What makes a better nanobody against ribosomal protein eS24

The target is small ribosomal subunit protein eS24 from a Euryarchaeota archaeon.

Target sequence: MEVKNRKENNLLNRVEIEFEIHHSQKPTPSRKEMINSVAKAEPGSKSELIVLKRVNTRFGQALTTGFAHVYSDIDSLKNTEMEYMINRHSSGEEEEMPPEGDESGGEE

Starting nanobody, numbered sequentially like the target: QVQLVESGGGMVQPGGSLRLSCAASGFTSNLALESWVRRAPGKGPEWVSYILVSISDTDYADSVKGRFTISRDNAKNTLYLQMNSLKPEDTALYYCARMELDSPYEDAGIWGQGTQVTVSS

Modelled complex:
């Protein structure tokens, strides 16, 4: 796993991580494996406080890229992530479309 | 995909008790935050309680602390809310919700249909 960008957000008590995983000759990483890899890359983090925000796999390149929020405490996670979820549900906005599966459009 | 089904709502007198259940169908992981959210008539949503499933960490809204207890049977994938000393202001449609920490396209979360709790004499 390679960390491409790391930003501390002290207002929201989280670290924002962009990462890449090259998995030639291996299966696409599970989301649990990705969370564990983020936890190893961010010393002192707790895997139960890591939220995956975006994950994309470029099958032809055996490359998975992702973005994660690493919270320092549960209240910060709840106040940001769960409040967003509740507000979207309550406003009648639909959740985003399901993943389209493998996004192999980068096979040039 | 996980589906949530609430049950256990009903009518009860003030001071009474109810136990809500939320059964998850489908495969679930412990990388989740599960919660109870309620909506009283004509009001916006109010979170009631949550559990961080992996470590069983829990908390409550101040309005229900000491009266409500959240718990989970991990073998049955079922979330519970024990509600004691019920008051008329607890009257609401109670939803269970699940945020999967490892599923990025489910930012809106997984919601049940709600179960009605009515507290009146």
């Amino acid at each position: 796993m390679e960390v491409k960008n790391r930003k501390e957000n002290n207002l929201l008590n989280r670290v924002e991580i962009e990462f890449e995983i090259h998995h030639s000759q291996k299966p696409t990483p599970s989301r649990k494996e990705m969370i564990n890899s983020v936890a190893k890359a961010e010393p002192g983090s707790k895997s139960e406080l890591i939220v995956l925000k975006r994950v994309n796999t470029r099958f032809g390149q055996a490359l998975t890229t992702g973005f994660a929020h690493v919270y320092s405490d549960i209240d910060s996670l709840k106040n940001t992530e769960m409040e967003y979820m509740i507000n979207r549900h309550s406003s009648g906005e639909e959740e985003e479309m399901p993943p389209e599966g493998d996004e192999s459009g980068g096979e040039e | 995909q996980v589906q949530l089904v609430e049950s256990g709502g009903g009518m009860v007198q003030p001071g009474g008790s109810l136990r809500l259940s939320c059964a998850a169908s489908g495969f679930t992981s412990n990388l989740a935050l599960e919660s109870w959210v309620r909506r009283a008539p004509g009001k916006g949503p109010e979170w009631v309680s949550y559990i961080l499933v992996s470590i069983s960490d829990t908390d409550y809204a101040d309005s229900v602390k000491g009266r409500f207890t959240i718990s989970r049977d991990n073998a049955k994938n079922t979330l519970y809310l024990q509600m004691n000393s019920l008051k008329p202001e607890d009257t609401a449609l109670y939803y269970c919700a699940r945020m999967e920490l490892d599923s990025p396209y489910e930012d809106a979360g997984i919601w049940g249909q709600g179960t009605q709790v009515t507290v009146s004499s």

Nothing here is measured experimentally: the structures and binding effects are all computational predictions.

Trial 1 puts L31V into CDR1, and predicted association is disfavored relative to the starting design. Binder L31 rests against target K32, whereas the valine variant cannot be placed reliably on the target. The shorter side chain may lack reach, but there is no dependable structure to check. Leucine stays.

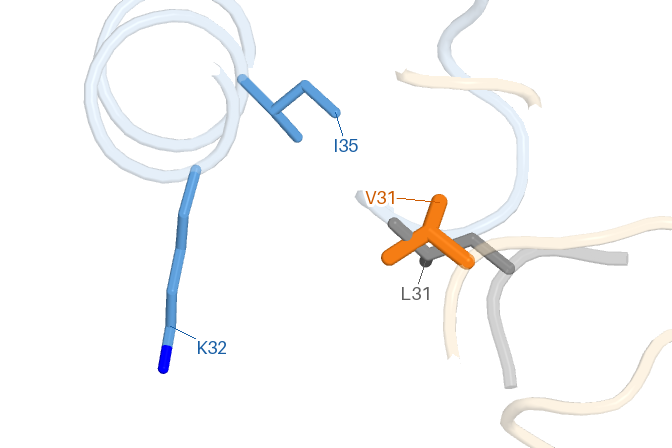
L31V near target K32 and I35, with the old side chain gray, the new one orange and target residues blue. Dashes in these pictures mark polar contacts in a single prediction; the text follows the consensus of the predictions, so the two can differ.

In trial 2, the Y50P+M99L variant is predicted to bind more avidly than the start, and it becomes the working design. In CDR2, Y50 lies against target I74 and K78, while proline only grazes K78 and M82. In CDR3, leucine keeps methionine's contacts with target E81 and M85. Nearby, binder S35, W47 and I55 gain contacts with target M82, I86 and I74 respectively, although binder D107 loses its salt bridge to target K53 and binder P104 loses some packing. Closer seating on these hydrophobic residues may explain the gain, but neither mutation can take the credit alone.

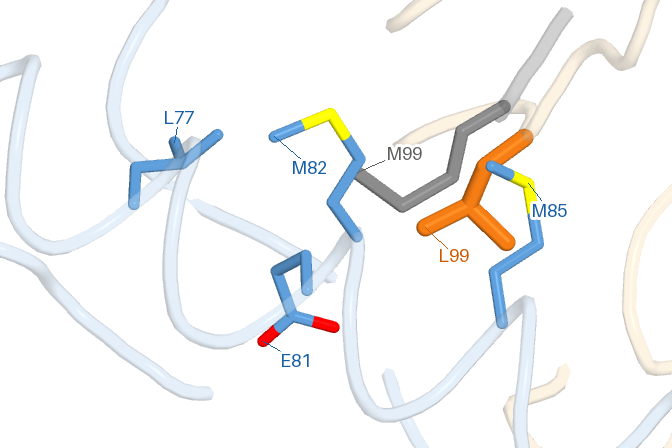
M99L with target L77, E81, M82 and M85.

Trial 3 swaps G109V into the working design, which impairs modelled binding. This CDR3 glycine only brushes target M85, and valine settles against both Y84 and M85. However, framework W111 comes off target I86, so the new packing may cost a more useful contact. Glycine is kept.

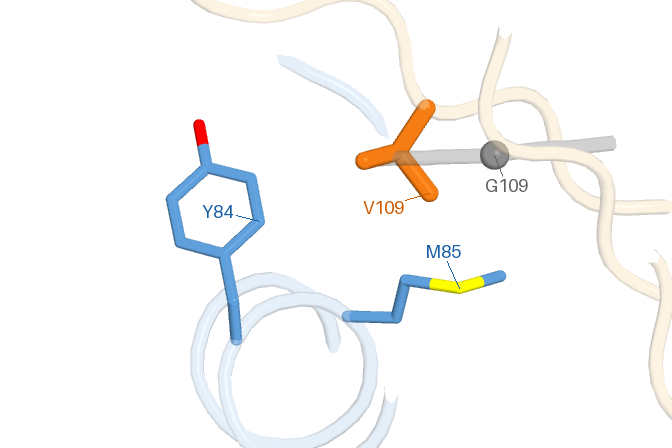
G109V beside target Y84 and M85.

With L31H in place in trial 4, predicted binding is stronger than for the working design. Leucine by now only skims target I35. Histidine lies against target I35 and E48 and hydrogen-bonds to the backbone of target I50. A ring that offers both packing surface and polar nitrogens seems to suit this mixed patch, and H31 is carried forward.

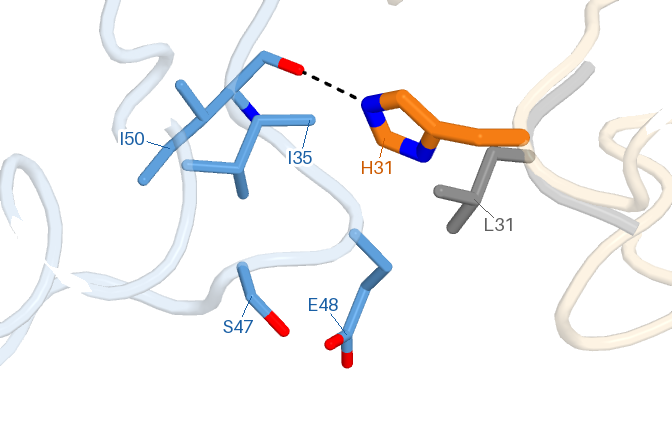
L31H among target I35, S47, E48 and I50.

Trial 5 repeats G109V on this new background, and computed binding is steady. Where glycine has no lasting contact, valine reaches target Y84, M85 and R88. New hydrogen bonds form elsewhere, but binder W111 again leaves target I86, and binder D102 loses its backbone hydrogen bond to target R31. The gains and losses appear to cancel, so G109 remains.

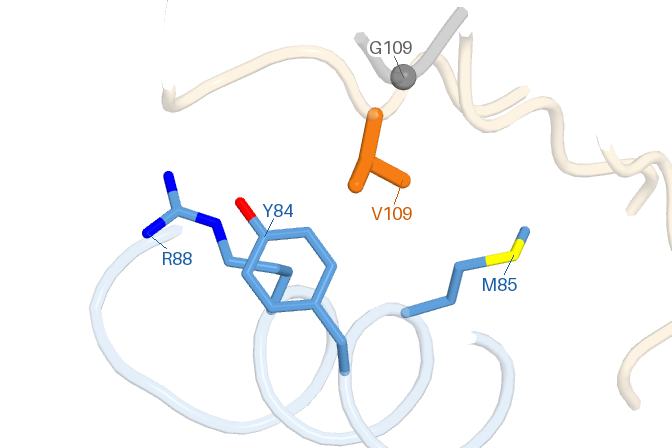
G109V with target Y84, M85 and R88.

For the binder carrying L52Y in trial 6, predicted association is disfavored relative to the working design. The CDR2 leucine sits lightly by target E48, L49, I74 and L77. Tyrosine presses on E48, I74 and L77 and hydrogen-bonds to the E48 backbone. Meanwhile, binder W47 loses target M82 and binder I55 loses target E48, suggesting that the larger ring displaces other parts of the interface. The mutation is dropped.

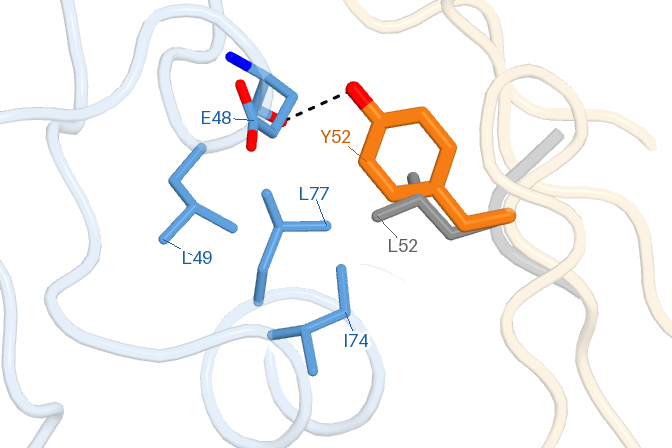
L52Y near target E48, L49, I74 and L77.

The S35A variant of trial 7 is expected to bind about as well as the working design. Alanine turns this CDR1 serine's glancing contact with target M82 into proper packing, but a methyl group probably buries too little surface to matter. Serine is retained.

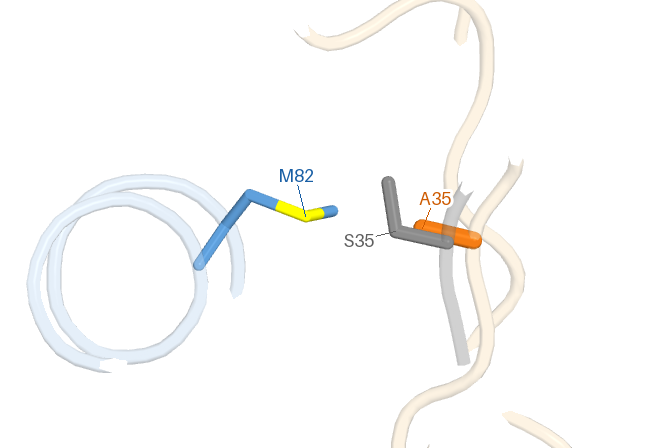
S35A next to target M82.

Introduced at the base of CDR3 in trial 8, A97E impairs predicted binding. Glutamate keeps alanine's contact with target M85 and adds packing and a hydrogen bond with target H89. Yet binder W111 loses both M85 and I86 on the target. A longer, charged side chain plausibly disrupts this hydrophobic cluster, and A97 stays.

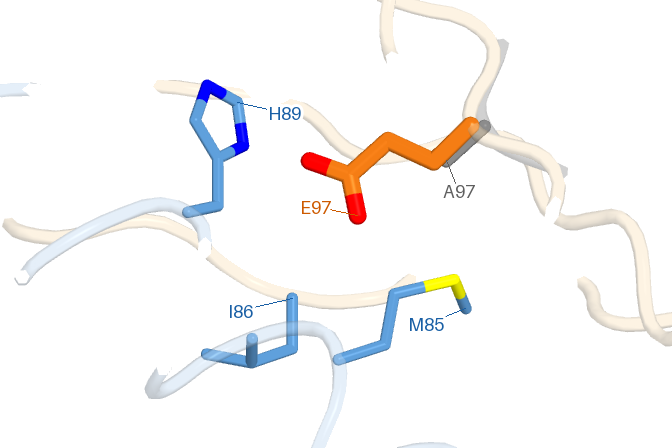
A97E with target M85, I86 and H89.

With I55T in trial 9, modelled binding is weaker than for the working design. The CDR2 isoleucine leans on target E48 and I74, both of which threonine scarcely reaches. The position seems to need the larger nonpolar surface, so isoleucine is kept.

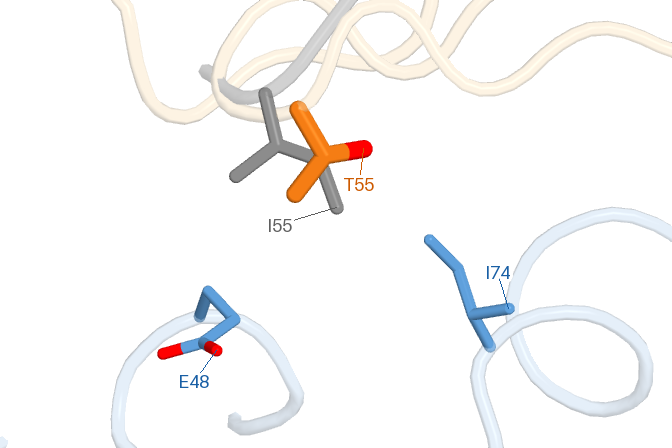
I55T beside target E48 and I74.

For L99R in trial 10, predicted binding is steady. Leucine contacts target E81 and M85. Arginine keeps M85 and forms a salt bridge with E81, but also brings its positive charge close to target K53. Binder E100 and D102 gain salt bridges to target R31, while D102 loses its backbone hydrogen bond there. Repulsion and the cost of burying charges may offset the new ion pairs. L99 remains.

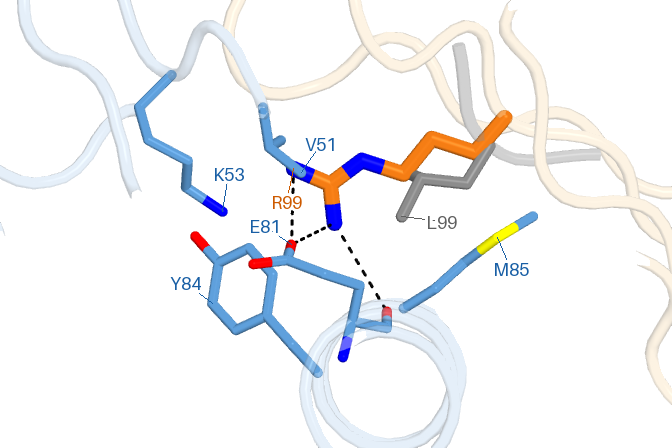
L99R among target V51, K53, E81, Y84 and M85.

Trial 11 combines S56G+D57Y in CDR2, and computed association is on par with the working design. Neither residue at position 56 holds a contact with the target. Binder D57 touches target I74 and pairs with K78, but sits near the like-charged D75. Tyrosine keeps I74 and hydrogen-bonds to D75, apparently giving up an attraction and a repulsion together. Neither mutation is adopted.

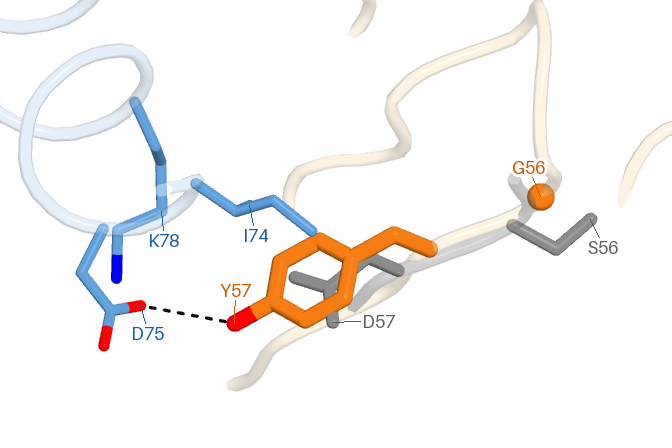
S56G+D57Y with target I74, D75 and K78.

In trial 12, the R98G+L101P variant is predicted to bind far less avidly than the working design, and it is discarded. In CDR3, R98 only grazes target M85, while L101 rests on target V51 and makes a backbone-to-backbone hydrogen bond with target L52. The variant has no reliable bound arrangement. Proline lacks an amide hydrogen and restricts the backbone, so it could break this pairing with the target strand. Glycine could also loosen the loop, and the two effects cannot be separated here.

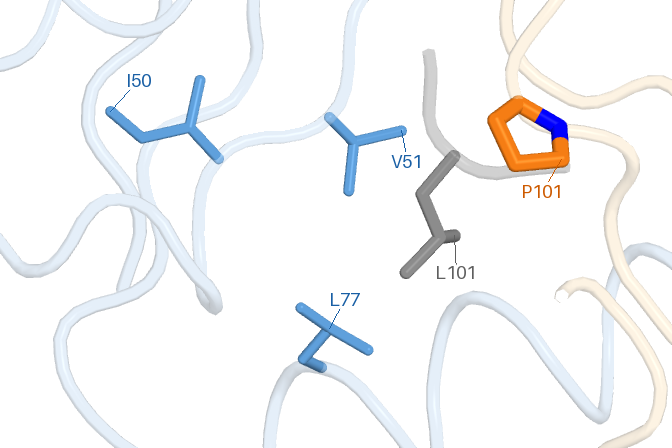
L101P laid onto the earlier design's pose, with target I50, V51 and L77.

Swapped into the working design in trial 13, H31N greatly impairs predicted binding. Histidine's packing on target I35 and E48 and its hydrogen bond to target I50 disappear, and asparagine finds no stable replacement. Taken with leucine and valine, this suggests that neither polarity nor hydrophobicity alone matches histidine's combination of shape and hydrogen bonding. H31 stays.

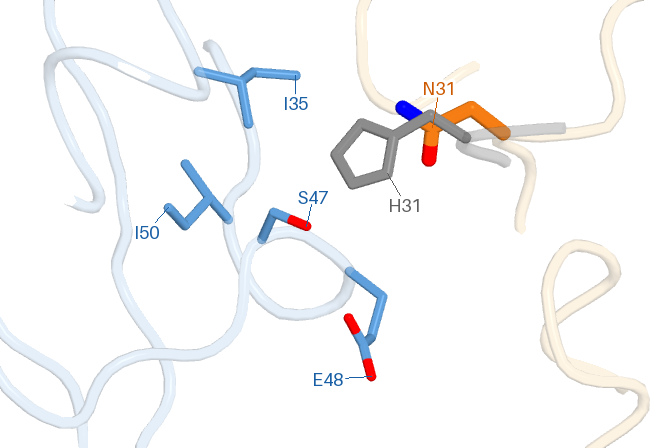
H31N near target I35, S47, E48 and I50.

With L33Y in CDR1 for trial 14, computed binding is far weaker than for the working design. Leucine fits among target K78, E81 and M82. Tyrosine keeps K78 and M82, leaves E81 and extends to I74 and L77, while the salt bridge from binder D57 to target K78 is lost. The ring may be too bulky, though the contacts alone do not explain so large a drop. Leucine is retained.

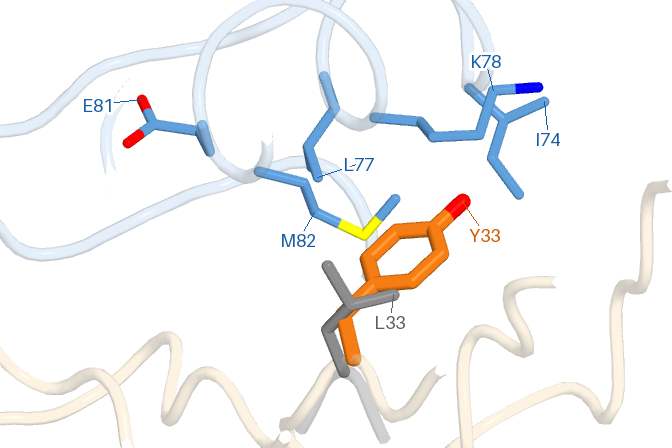
L33Y with target I74, L77, K78, E81 and M82.

For P50W in trial 15, modelled binding is steady. Proline now sits against target M82, and tryptophan covers both M82 and K78. In exchange, binder L33 loses target E81 and binder D59 loses a salt bridge to target K78. This looks like an even trade, and P50 stays.

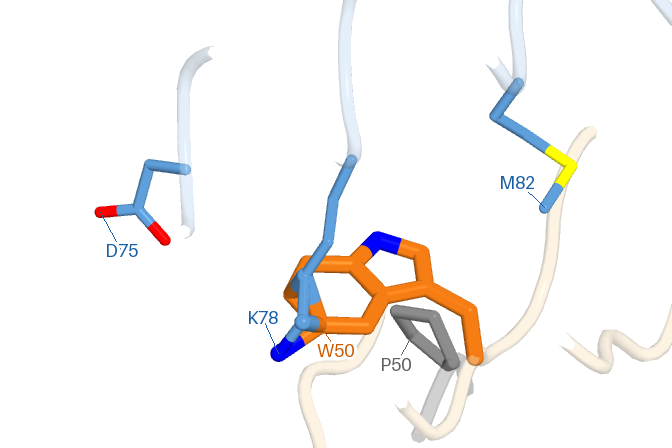
P50W beside target D75, K78 and M82.

For the binder carrying P50Y+E106D in trial 16, predicted association is on par with the working design. Tyrosine exchanges target M82 for I74 and K78, while binder L33 loses some packing and binder D57 its salt bridge. In CDR3, shortening E106 removes a faint contact with target R88. Together with the tryptophan result, this suggests that proline is not essential at position 50. Neither mutation is kept.

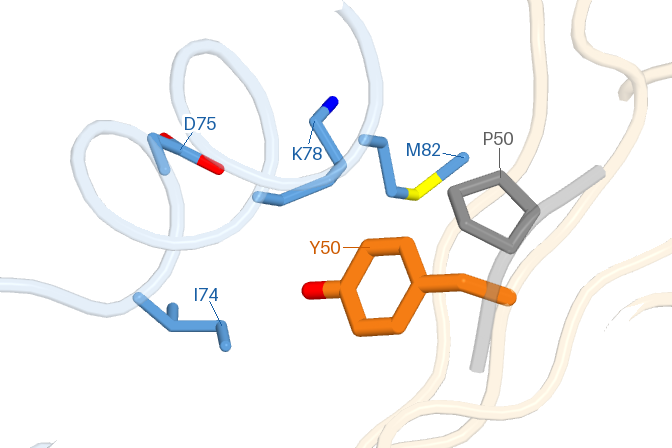
P50Y with target I74, D75, K78 and M82.

In trial 17, the S35I variant is expected to bind more avidly than the working design. Serine hardly reaches target M82, whereas isoleucine nestles against both M82 and M85. Since alanine makes no clear difference here, the gain likely comes from a hydrophobic side chain large enough to meet both methionines. S35I is kept.

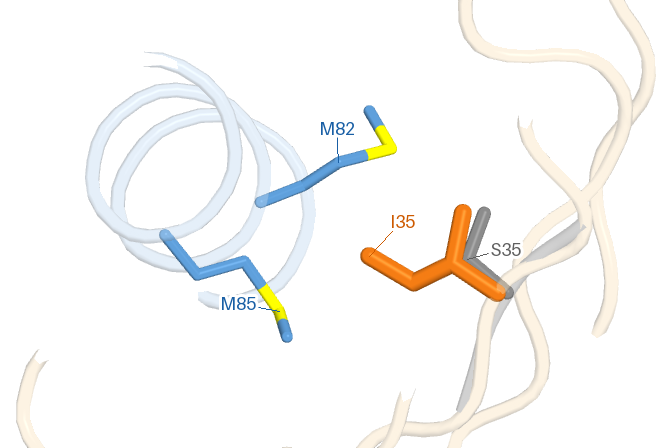
S35I next to target M82 and M85.

The best design overall carries L31H+S35I+Y50P+M99L. It is predicted to bind far better than the start, with moderate confidence in the modelled interface.

Final sequence: QVQLVESGGGMVQPGGSLRLSCAASGFTSNHALEIWVRRAPGKGPEWVSPILVSISDTDYADSVKGRFTISRDNAKNTLYLQMNSLKPEDTALYYCARLELDSPYEDAGIWGQGTQVTVSS

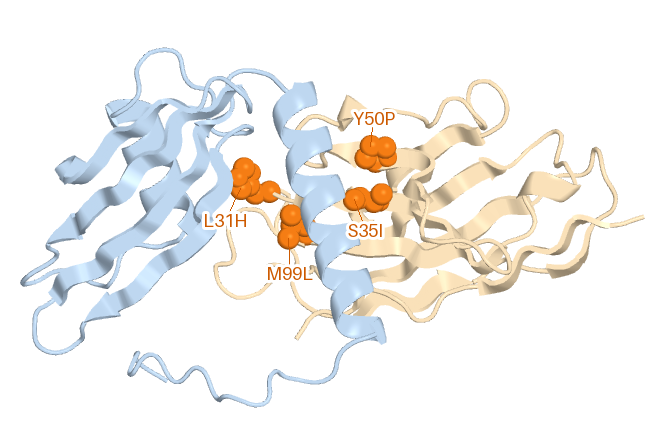
The whole final complex, with the target pale blue, the binder pale orange and the side chains that differ from the start as orange spheres.

The predictions favor a binder that covers the target's helical M82, M85 and I86 patch with hydrophobic side chains. Binder L33, I35 and L99 do this with support from framework V37, P45, W47 and W111. Along the target strand, the models favor histidine at binder position 31, bonded to the target I50 backbone, and a CDR3 that keeps L101 paired with target L52. Isoleucine is preferred over threonine at binder position 55, against target E48 and I74. Binder positions 50, 56, 57 and 99 tolerate the alternatives tried on the improved design.

The predictions argue against tyrosine at binder positions 33 and 52, glutamate at 97, valine or asparagine at 31, and R98G+L101P, while valine at 109 is neutral at best. A new contact is worth judging by what it displaces, since several mutations that add contacts also pull binder W47 or W111 off the hydrophobic patch and bring no predicted gain.